A tryptophan on a β-strand marked one side of the binding site, and a proline-rich loop running into a short helix marked the other. The target was a bacterial protein containing a SpoU-type tRNA/rRNA methyltransferase domain, and its partner was a 66-residue minibinder. All structures and binding outcomes here came from prediction, not measurement.

Target: MFRKLLNSELGRLSKEEFRKKKKLPVVIVLDNIRSQHNIGAAFRSADAFCAQCLFLCGICSVPPTPEIHKSALGAEESMEWHYFEKTEDAILKLKNEGYKILSVEQTENSTMLNKLVLSKNEKYAFVFGNEVKGVAQEIADISDLVVEIPQSGTKHSINVSVSIGIVLWEAARVLKGI

Starting binder: PDPDSPEGKAEEKREFKAWLRRNIKRLQYMLAHGEDPRGHMPDAFVRKNRAQFSAKLAESQRLLAE

This is the structural model for those sequences.
């Protein structure tokens, strides 16, 4: 039997409990995301998989806004995040802190997500890009790897908020054993 | 309660208005002090973009009054 659970039965963490919880060693970097809906969705996915934090870069709108709140549903209040005017500066900070930089894009010499090897002893930053232009070429060029989500359909790309969810699921699966 | 019921809709509105009140207090602090009290943004960015945050404050106040 498959009884649907009530929201009260889910046992979700409070903000305080979440703040103290050990996080996935993963930072999500948003490289010039245009849509507040996509930004809010990114917060919600990062919360769901206990990512370390989000870096919002360049033209990204920042919390608090009603539109981000509408899609994030409060995740923007529980998640750690920081704003950088230039994505390059965010990447340099992460490199200095020992993060491996993995840009999610479609390039020559990319590593397919299903063949990506993640080590539990490493820290990772995944970079996601503009809805039209993707991750800037200069950001991809300074990344340690470019990760590509395998696709077999008719469209050139997947919505960025969906890509974030796919990558976070895979990272959580490998790094935490979910 | 059922989110589509009168009770569910009233609760959603109360929660959104509570969020708006917290948001207004944060924005007022940022504009008064030229800094983000939670450290998400550099102080220089907050001060450089006062017009943006003032517009966000006005919008939140307008929505709270609805």
């Amino acid at each position: 039997m498959f009884r649907k659970l009530l929201n009260s039965e889910l046992g979700r963490l409070s903000k305080e409990e979440f703040r103290k919880k050990k996080k996935l060693p993963v930072v999500i970097v948003l490289d010039n995301i245009r849509s507040q809906h996509n930004i809010g969705a990114a917060f919600r996915s990062a919360d769901a998989f206990c990512a370390q934090c989000l870096f919002l870069c360049g033209i990204c709108s920042v919390p608090p806004t009603p539109e981000i709140h509408k899609s994030a549903l409060g995740a923007e209040e529980s998640m750690e995040w920081h704003y950088f005017e230039k994505t390059e500066d965010a990447i340099l900070k992460l490199k200095n802190e020992g993060y491996k930089i993995l840009s999610v894009e479609q390039t020559e010499n990319s590593t397919m997500l299903n063949k990506l090897v993640l080590s539990k002893n490493e820290k990772y930053a995944f970079v996601f890009g503009n809805e039209v232009k993707g991750v800037a070429q200069e950001i991809a060029d300074i990344s340690d790897l470019v990760v590509e989500i395998p696709q077999s359909g008719t469209k050139h790309s997947i919505n960025v908020s969906v890509s974030i969810g796919i990558v976070l699921w895979e990272a959580a699966r490998v790094l935490k054993g979910i | 309660p059922d989110p589509d019921s009168p009770e569910g809709k009233a609760e959603e509105k109360r929660e959104f208005k509570a969020w708006l009140r917290r948001n207004i207090k944060r924005l007022q602090y940022m504009l008064a002090h030229g800094e983000d009290p939670r450290g998400h943004m550099p102080d220089a960015f907050v001060r450089k973009n006062r017009a943006q945050f003032s517009a966000k404050l006005a919008e939140s106040q307008r929505l709270l009054a609805e």

At the outset, the binder's first and third helices lay against the target's Val62 to His69 segment. A binder loop ran beside the strand bearing Trp81 and Tyr83, and the second helix reached Tyr83 and Glu85.

The R22K+F45I design was predicted to bind far less tightly than the starting binder. Arg22, in the first helix, had formed a salt bridge with target Glu77, and Phe45, in the second, had rested on target Tyr83. The variant could not be placed reliably, so the responsible change remained unclear.

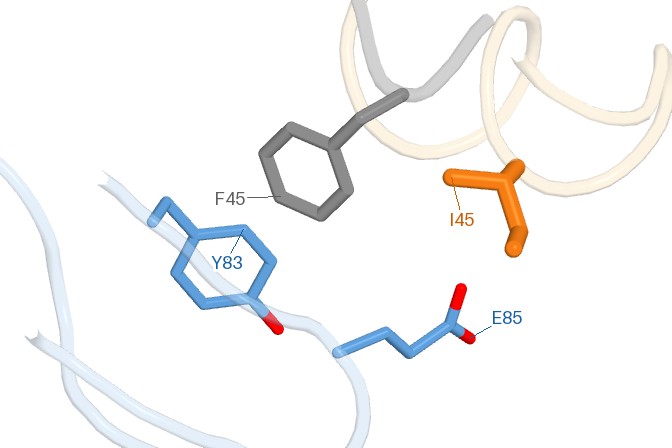
F45I near target Tyr83 and Glu85, with the variant laid onto the earlier pose; old side chains are gray, new ones orange and target residues blue. In every panel, a dashed line is a polar contact in that particular model; the discussion ignores those that don't recur across predictions.

The changes W19H+L27Q were computed to be strongly destabilizing for binding. In the first helix, Trp19 had covered target Pro64, Thr65, Pro66 and His69 and hydrogen-bonded to the histidine, while Leu27 had touched Pro64. No dependable pose emerged, but a smaller ring and a polar amide plausibly made poorer covers for nonpolar prolines.

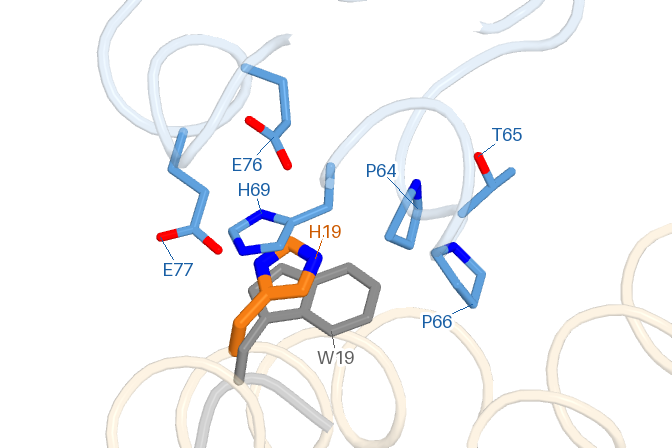
W19H beside target Pro64, Thr65, Pro66 and His69.

Computed against the starting binder, W19Y+H40N was strongly positive for binding, and both changes were carried forward. Tyr19 still met target Pro66 and His69 and now hydrogen-bonded to the Thr65 backbone. In the loop, Asn40 reproduced the histidine's packing on target Trp81 and its bonds to the Trp81 and Tyr83 backbones. Binder Lys56 gained hydrogen bonds to Thr65 and the Pro64 backbone, although Gly39 lost one to target His82. Better polar pairing along the proline-rich loop may have explained the gain.

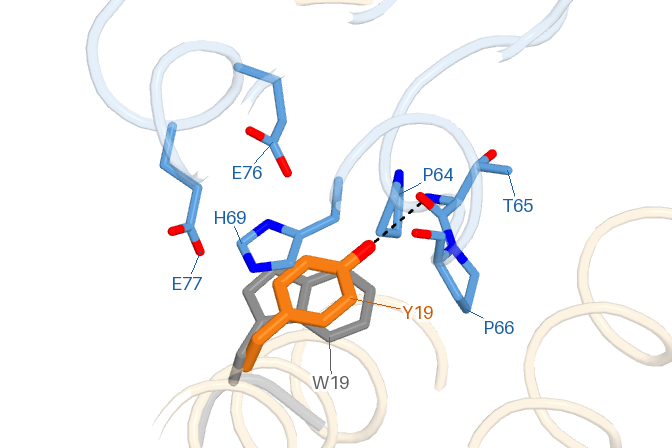
W19Y among target Pro64, Thr65, Pro66 and His69.

After Y19L+K56R, the binder was expected to show a large loss in affinity relative to the best design so far. Leu19 touched target His69 and Glu77 but gave up Pro66 and the Thr65 bond. Arg56, in the third helix, kept only the lysine's bond to the target Val62 backbone, and binder Leu27 left Pro64. The hold on the loop appeared to loosen from both sides.

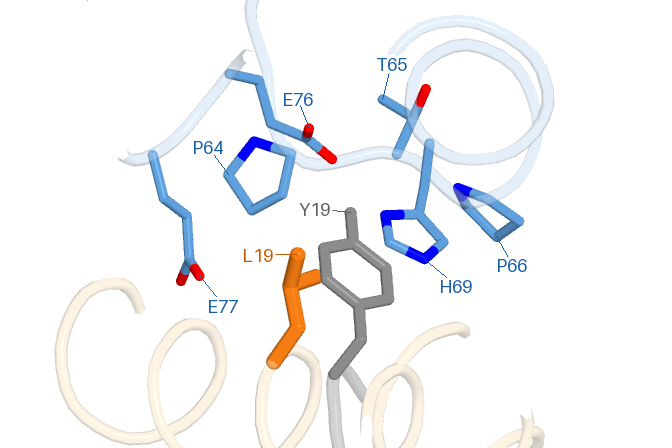
Y19L with target Thr65, Pro66, His69 and Glu77.

The F16Q+L63M design was predicted to bind less tightly than the best design so far. Met63, in the third helix, met target Pro66 as leucine had. In the first helix, however, Gln16 found no lasting partner where phenylalanine had leaned on target His69, suggesting a cost for lost aromatic packing.

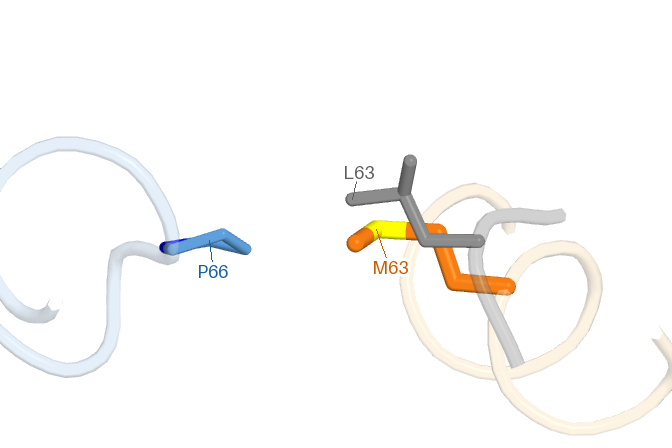
L63M next to target Pro66.

For L27A+F45Y, the computed verdict was destabilizing for binding. Tyr45 kept target Tyr83 and added Glu85, but Ala27 fell short of Pro64. Binder Tyr19 traded its Pro66 contact for a hydrogen bond to target Glu76, and Lys56 lost its bonds to Pro64 and Thr65. The new contacts apparently did not repay those surrendered around the prolines.

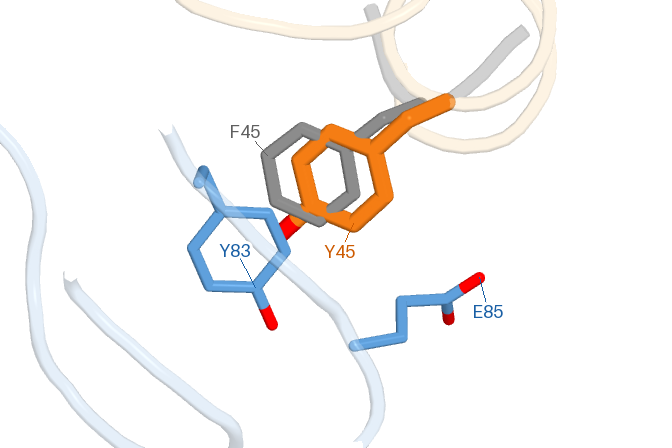
F45Y beside target Tyr83 and Glu85.

Modelled against the best design so far, Y19W+K56D was strongly negative for binding. Trp19 covered target Thr65, Pro66 and His69 and hydrogen-bonded to His69 and Glu76. Asp56, short and unable to donate to backbone carbonyls, lost the lysine's hydrogen bonds and only grazed Thr65. Binder Leu27 also parted from Pro64.

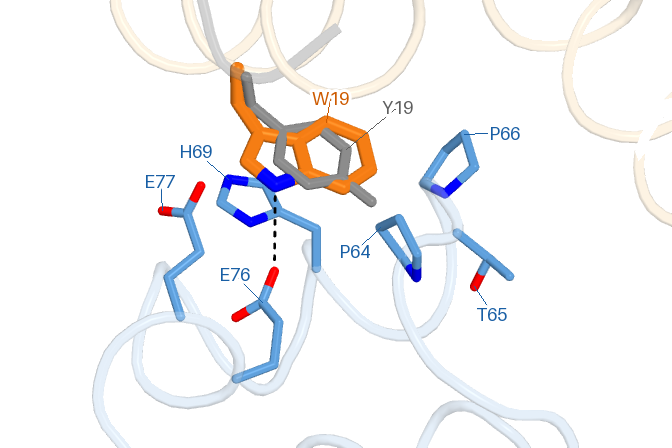
Y19W with target Thr65, Pro66, His69 and Glu76.

With N23A+M41I, the binder showed a large predicted gain in affinity and became the best design so far. Ala23, in the first helix, kept asparagine's contact with target Pro64 using only a methyl group. Ile41, in the loop, retained methionine's contact with target Trp81 and also reached Val62. Binder Pro42 settled on Tyr83, and Phe45 on Glu85. A closer nonpolar fit seemed likely, though neither change was tested alone.

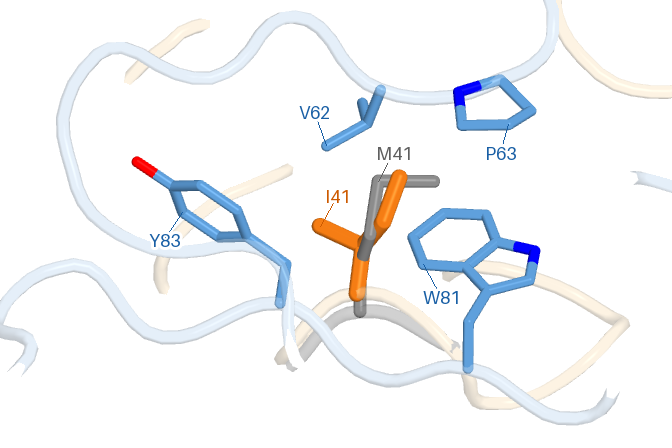
M41I among target Val62, Pro63, Trp81 and Tyr83.

The F16E+Y19N variant was predicted to bind far less tightly than this new best design. Both aromatic rings had lain against target Pro66 and His69; Glu16 made no persistent contact, and Asn19 kept only His69. Binder Lys56 also lost its hydrogen bonds to the target loop. Small polar groups seemed ill suited to this patch of rings.

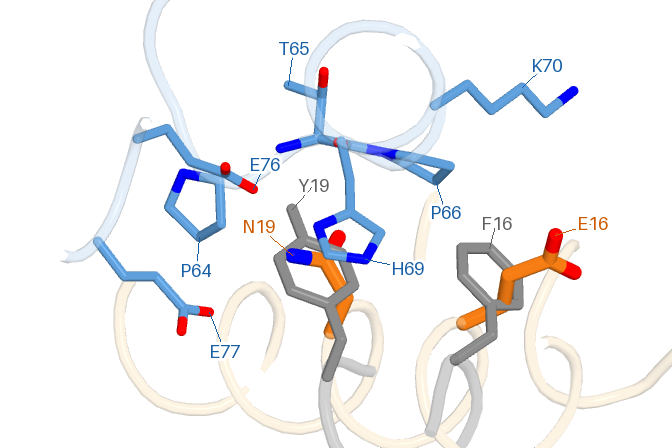
F16E+Y19N facing target Pro66, His69 and Lys70.

The changes Y19L+A23R were modelled as strongly destabilizing for binding. Leu19 held only target His69. Arg23 stayed on target Pro64 and bonded to its backbone, but binder Arg26 and Leu27 lost that proline, and Ile41 shifted from target Val62 to Tyr83. The long arginine may have crowded out its neighbours.

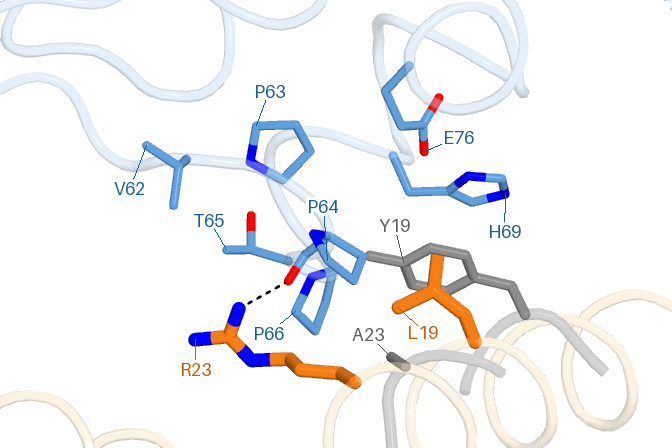
Y19L+A23R along target Pro64, Thr65, Pro66 and His69.

Computed against the best design so far, now carrying Ala23 and Ile41, a repeat of Y19W+K56D was about flat for binding and was not kept. Asp56 again forfeited the lysine's bonds, but this time Trp19 also reached target Pro64, and binder Leu27 stayed in contact. Binder Phe53 gained Val62, while Phe16 lost Pro66. Better surrounding packing perhaps offset what had earlier been costly.

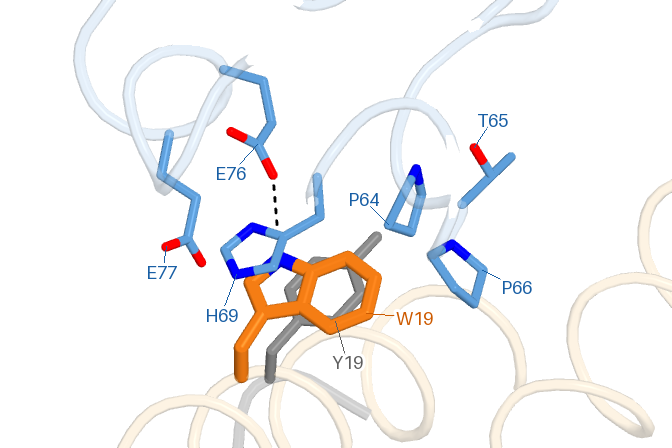
Y19W beside target Pro64, Pro66, His69 and Glu76.

After I41W+K56D, the binder was expected to lose much of its affinity, and its position on the target was uncertain. Ile41 had fitted against target Val62 and Trp81, where an indole may have been too bulky. The loss of Lys56 as a hydrogen-bond donor could also have contributed.

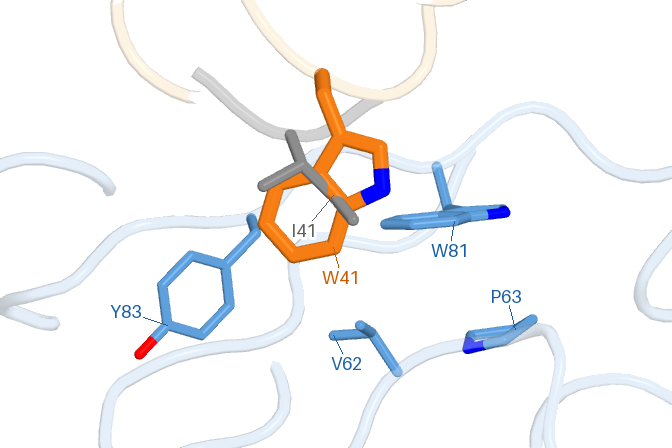
I41W near target Val62, Pro63, Trp81 and Tyr83.

The F16Q+N40I design was predicted to bind far more weakly than the best design so far and yielded no trustworthy complex. It removed the ring that had covered target Pro66 and His69, along with the amide that had bonded to the Trp81 backbone. An isoleucine side chain could offer no such bond.

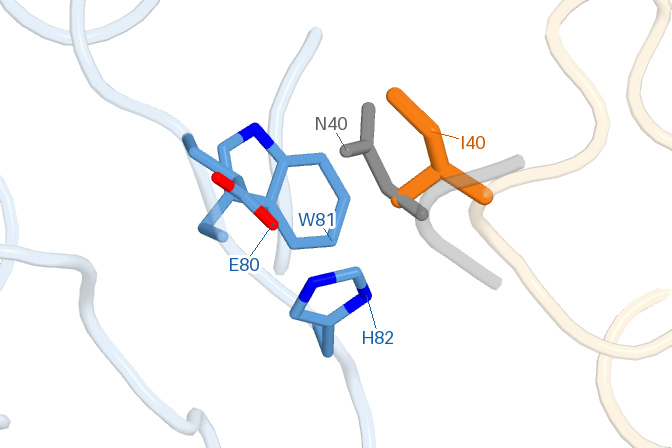
N40I beside target Glu80, Trp81 and His82.

For R22H+N40D, the computed verdict was strongly destabilizing. His22 lost arginine's salt bridge to target Glu77, and Asp40 no longer held Trp81 or Tyr83, possibly because a carboxylate could not donate a hydrogen bond as the amide had. Binder Ala23, Ile41 and Pro42 all shed packing contacts. Binder Phe16 gained target Lys70, and binder Arg38 reached the Glu77 backbone, though close to the like charge of target Arg19.

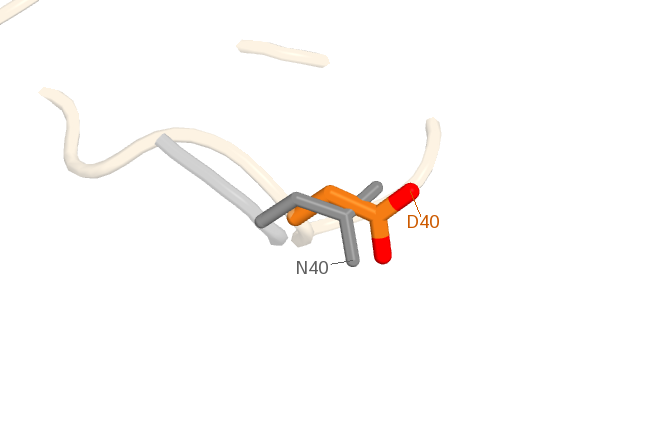
N40D, with the old binder laid onto the new pose and no target residue near enough to draw.

Modelled against the best design so far, Y19S+A23L was strongly negative for binding, with no reliable pose to inspect. Serine was probably too short to replace tyrosine across target Thr65, Pro66 and His69, and leucine may have overfilled alanine's place against Pro64.

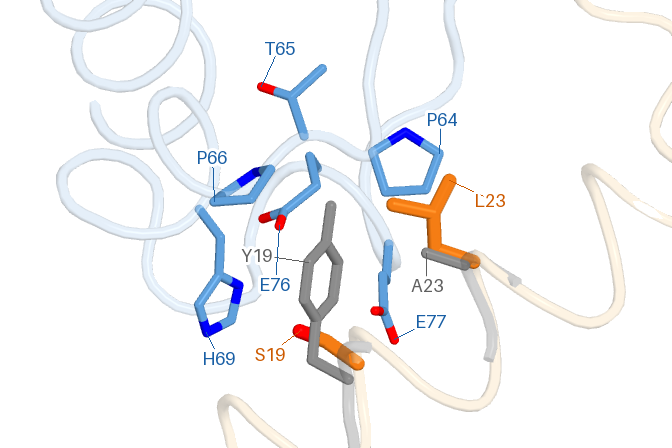
Y19S+A23L near target Pro64, Thr65, Pro66 and His69.

After F45I+E59H, predicted affinity was roughly level with the best design so far, which was retained. Ile45 met target Tyr83 and Glu85 as phenylalanine had. In the third helix, where Glu59 had only brushed target Pro66, His59 lay against Pro66 and Glu67 and hydrogen-bonded to the latter. Binder Lys56 exchanged its Pro64 bond for one to Ser61. The contacts did not explain why this broader interface brought no gain.

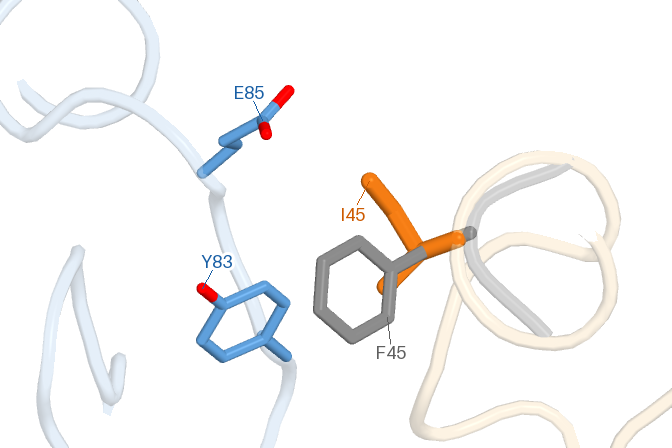
F45I against target Tyr83 and Glu85.

The Y19R+G39L design was predicted to bind far less tightly than the best design so far and could not be positioned with confidence. A flexible cation replaced the ring that had rested on target Pro66 and His69. Gly39 had scarcely touched target His82, but leucine there may have distorted the binder's loop.

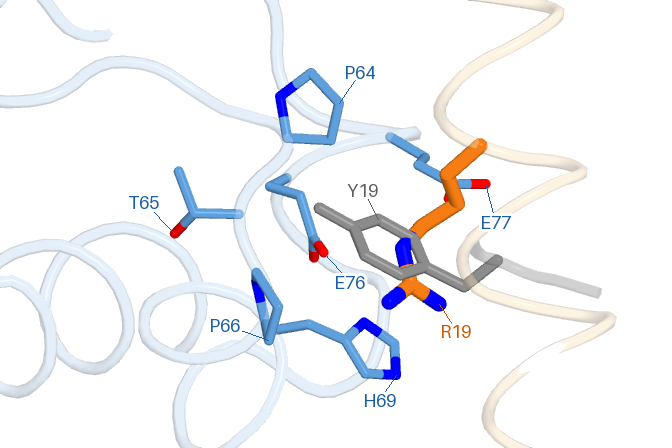
Y19R among target Thr65, Pro66, His69 and Glu76.

The best design overall carried W19Y+N23A+H40N+M41I. It was predicted to bind far better than the starting binder, through a confidently modelled interface.

Final binder: PDPDSPEGKAEEKREFKAYLRRAIKRLQYMLAHGEDPRGNIPDAFVRKNRAQFSAKLAESQRLLAE

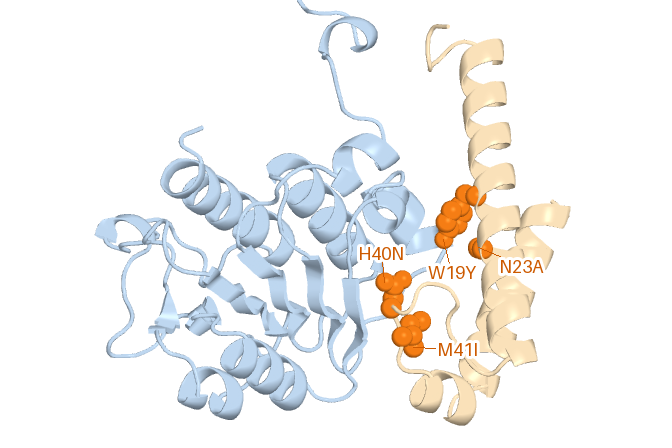
The final complex, with the target pale blue, the binder pale orange and the side chains that differ from the start as orange spheres.

The predictions favored a binder that covered the target's prolines with nonpolar surface while satisfying nearby backbone groups. Target Pro66 and His69 suited aromatic rings at binder positions 16 and 19, with tyrosine at 19 in the best design and tryptophan workable in some settings. Target Pro64 suited a small Ala23 beside Leu27 and Arg26. Along the Trp81 strand, the favored binder loop had a glycine at 39, an amide at 40 and a branched, medium-sized hydrophobe at 41, with Pro42 and a nonpolar residue at 45 on target Tyr83.

Around this core, binder Arg22 paired with target Glu77, Leu63 met Pro66, and Lys56 donated hydrogen bonds to the target loop, although one well-packed design managed without the lysine. Because changes came in pairs, individual preferences remained inferences. With that caveat, the predictions disfavored small, aliphatic or charged replacements for the ring at 19, histidine there, polar residues at 16, bulk at 23 or 41, and the loss of Arg22, Leu27 or the hydrogen-bond donor at 40.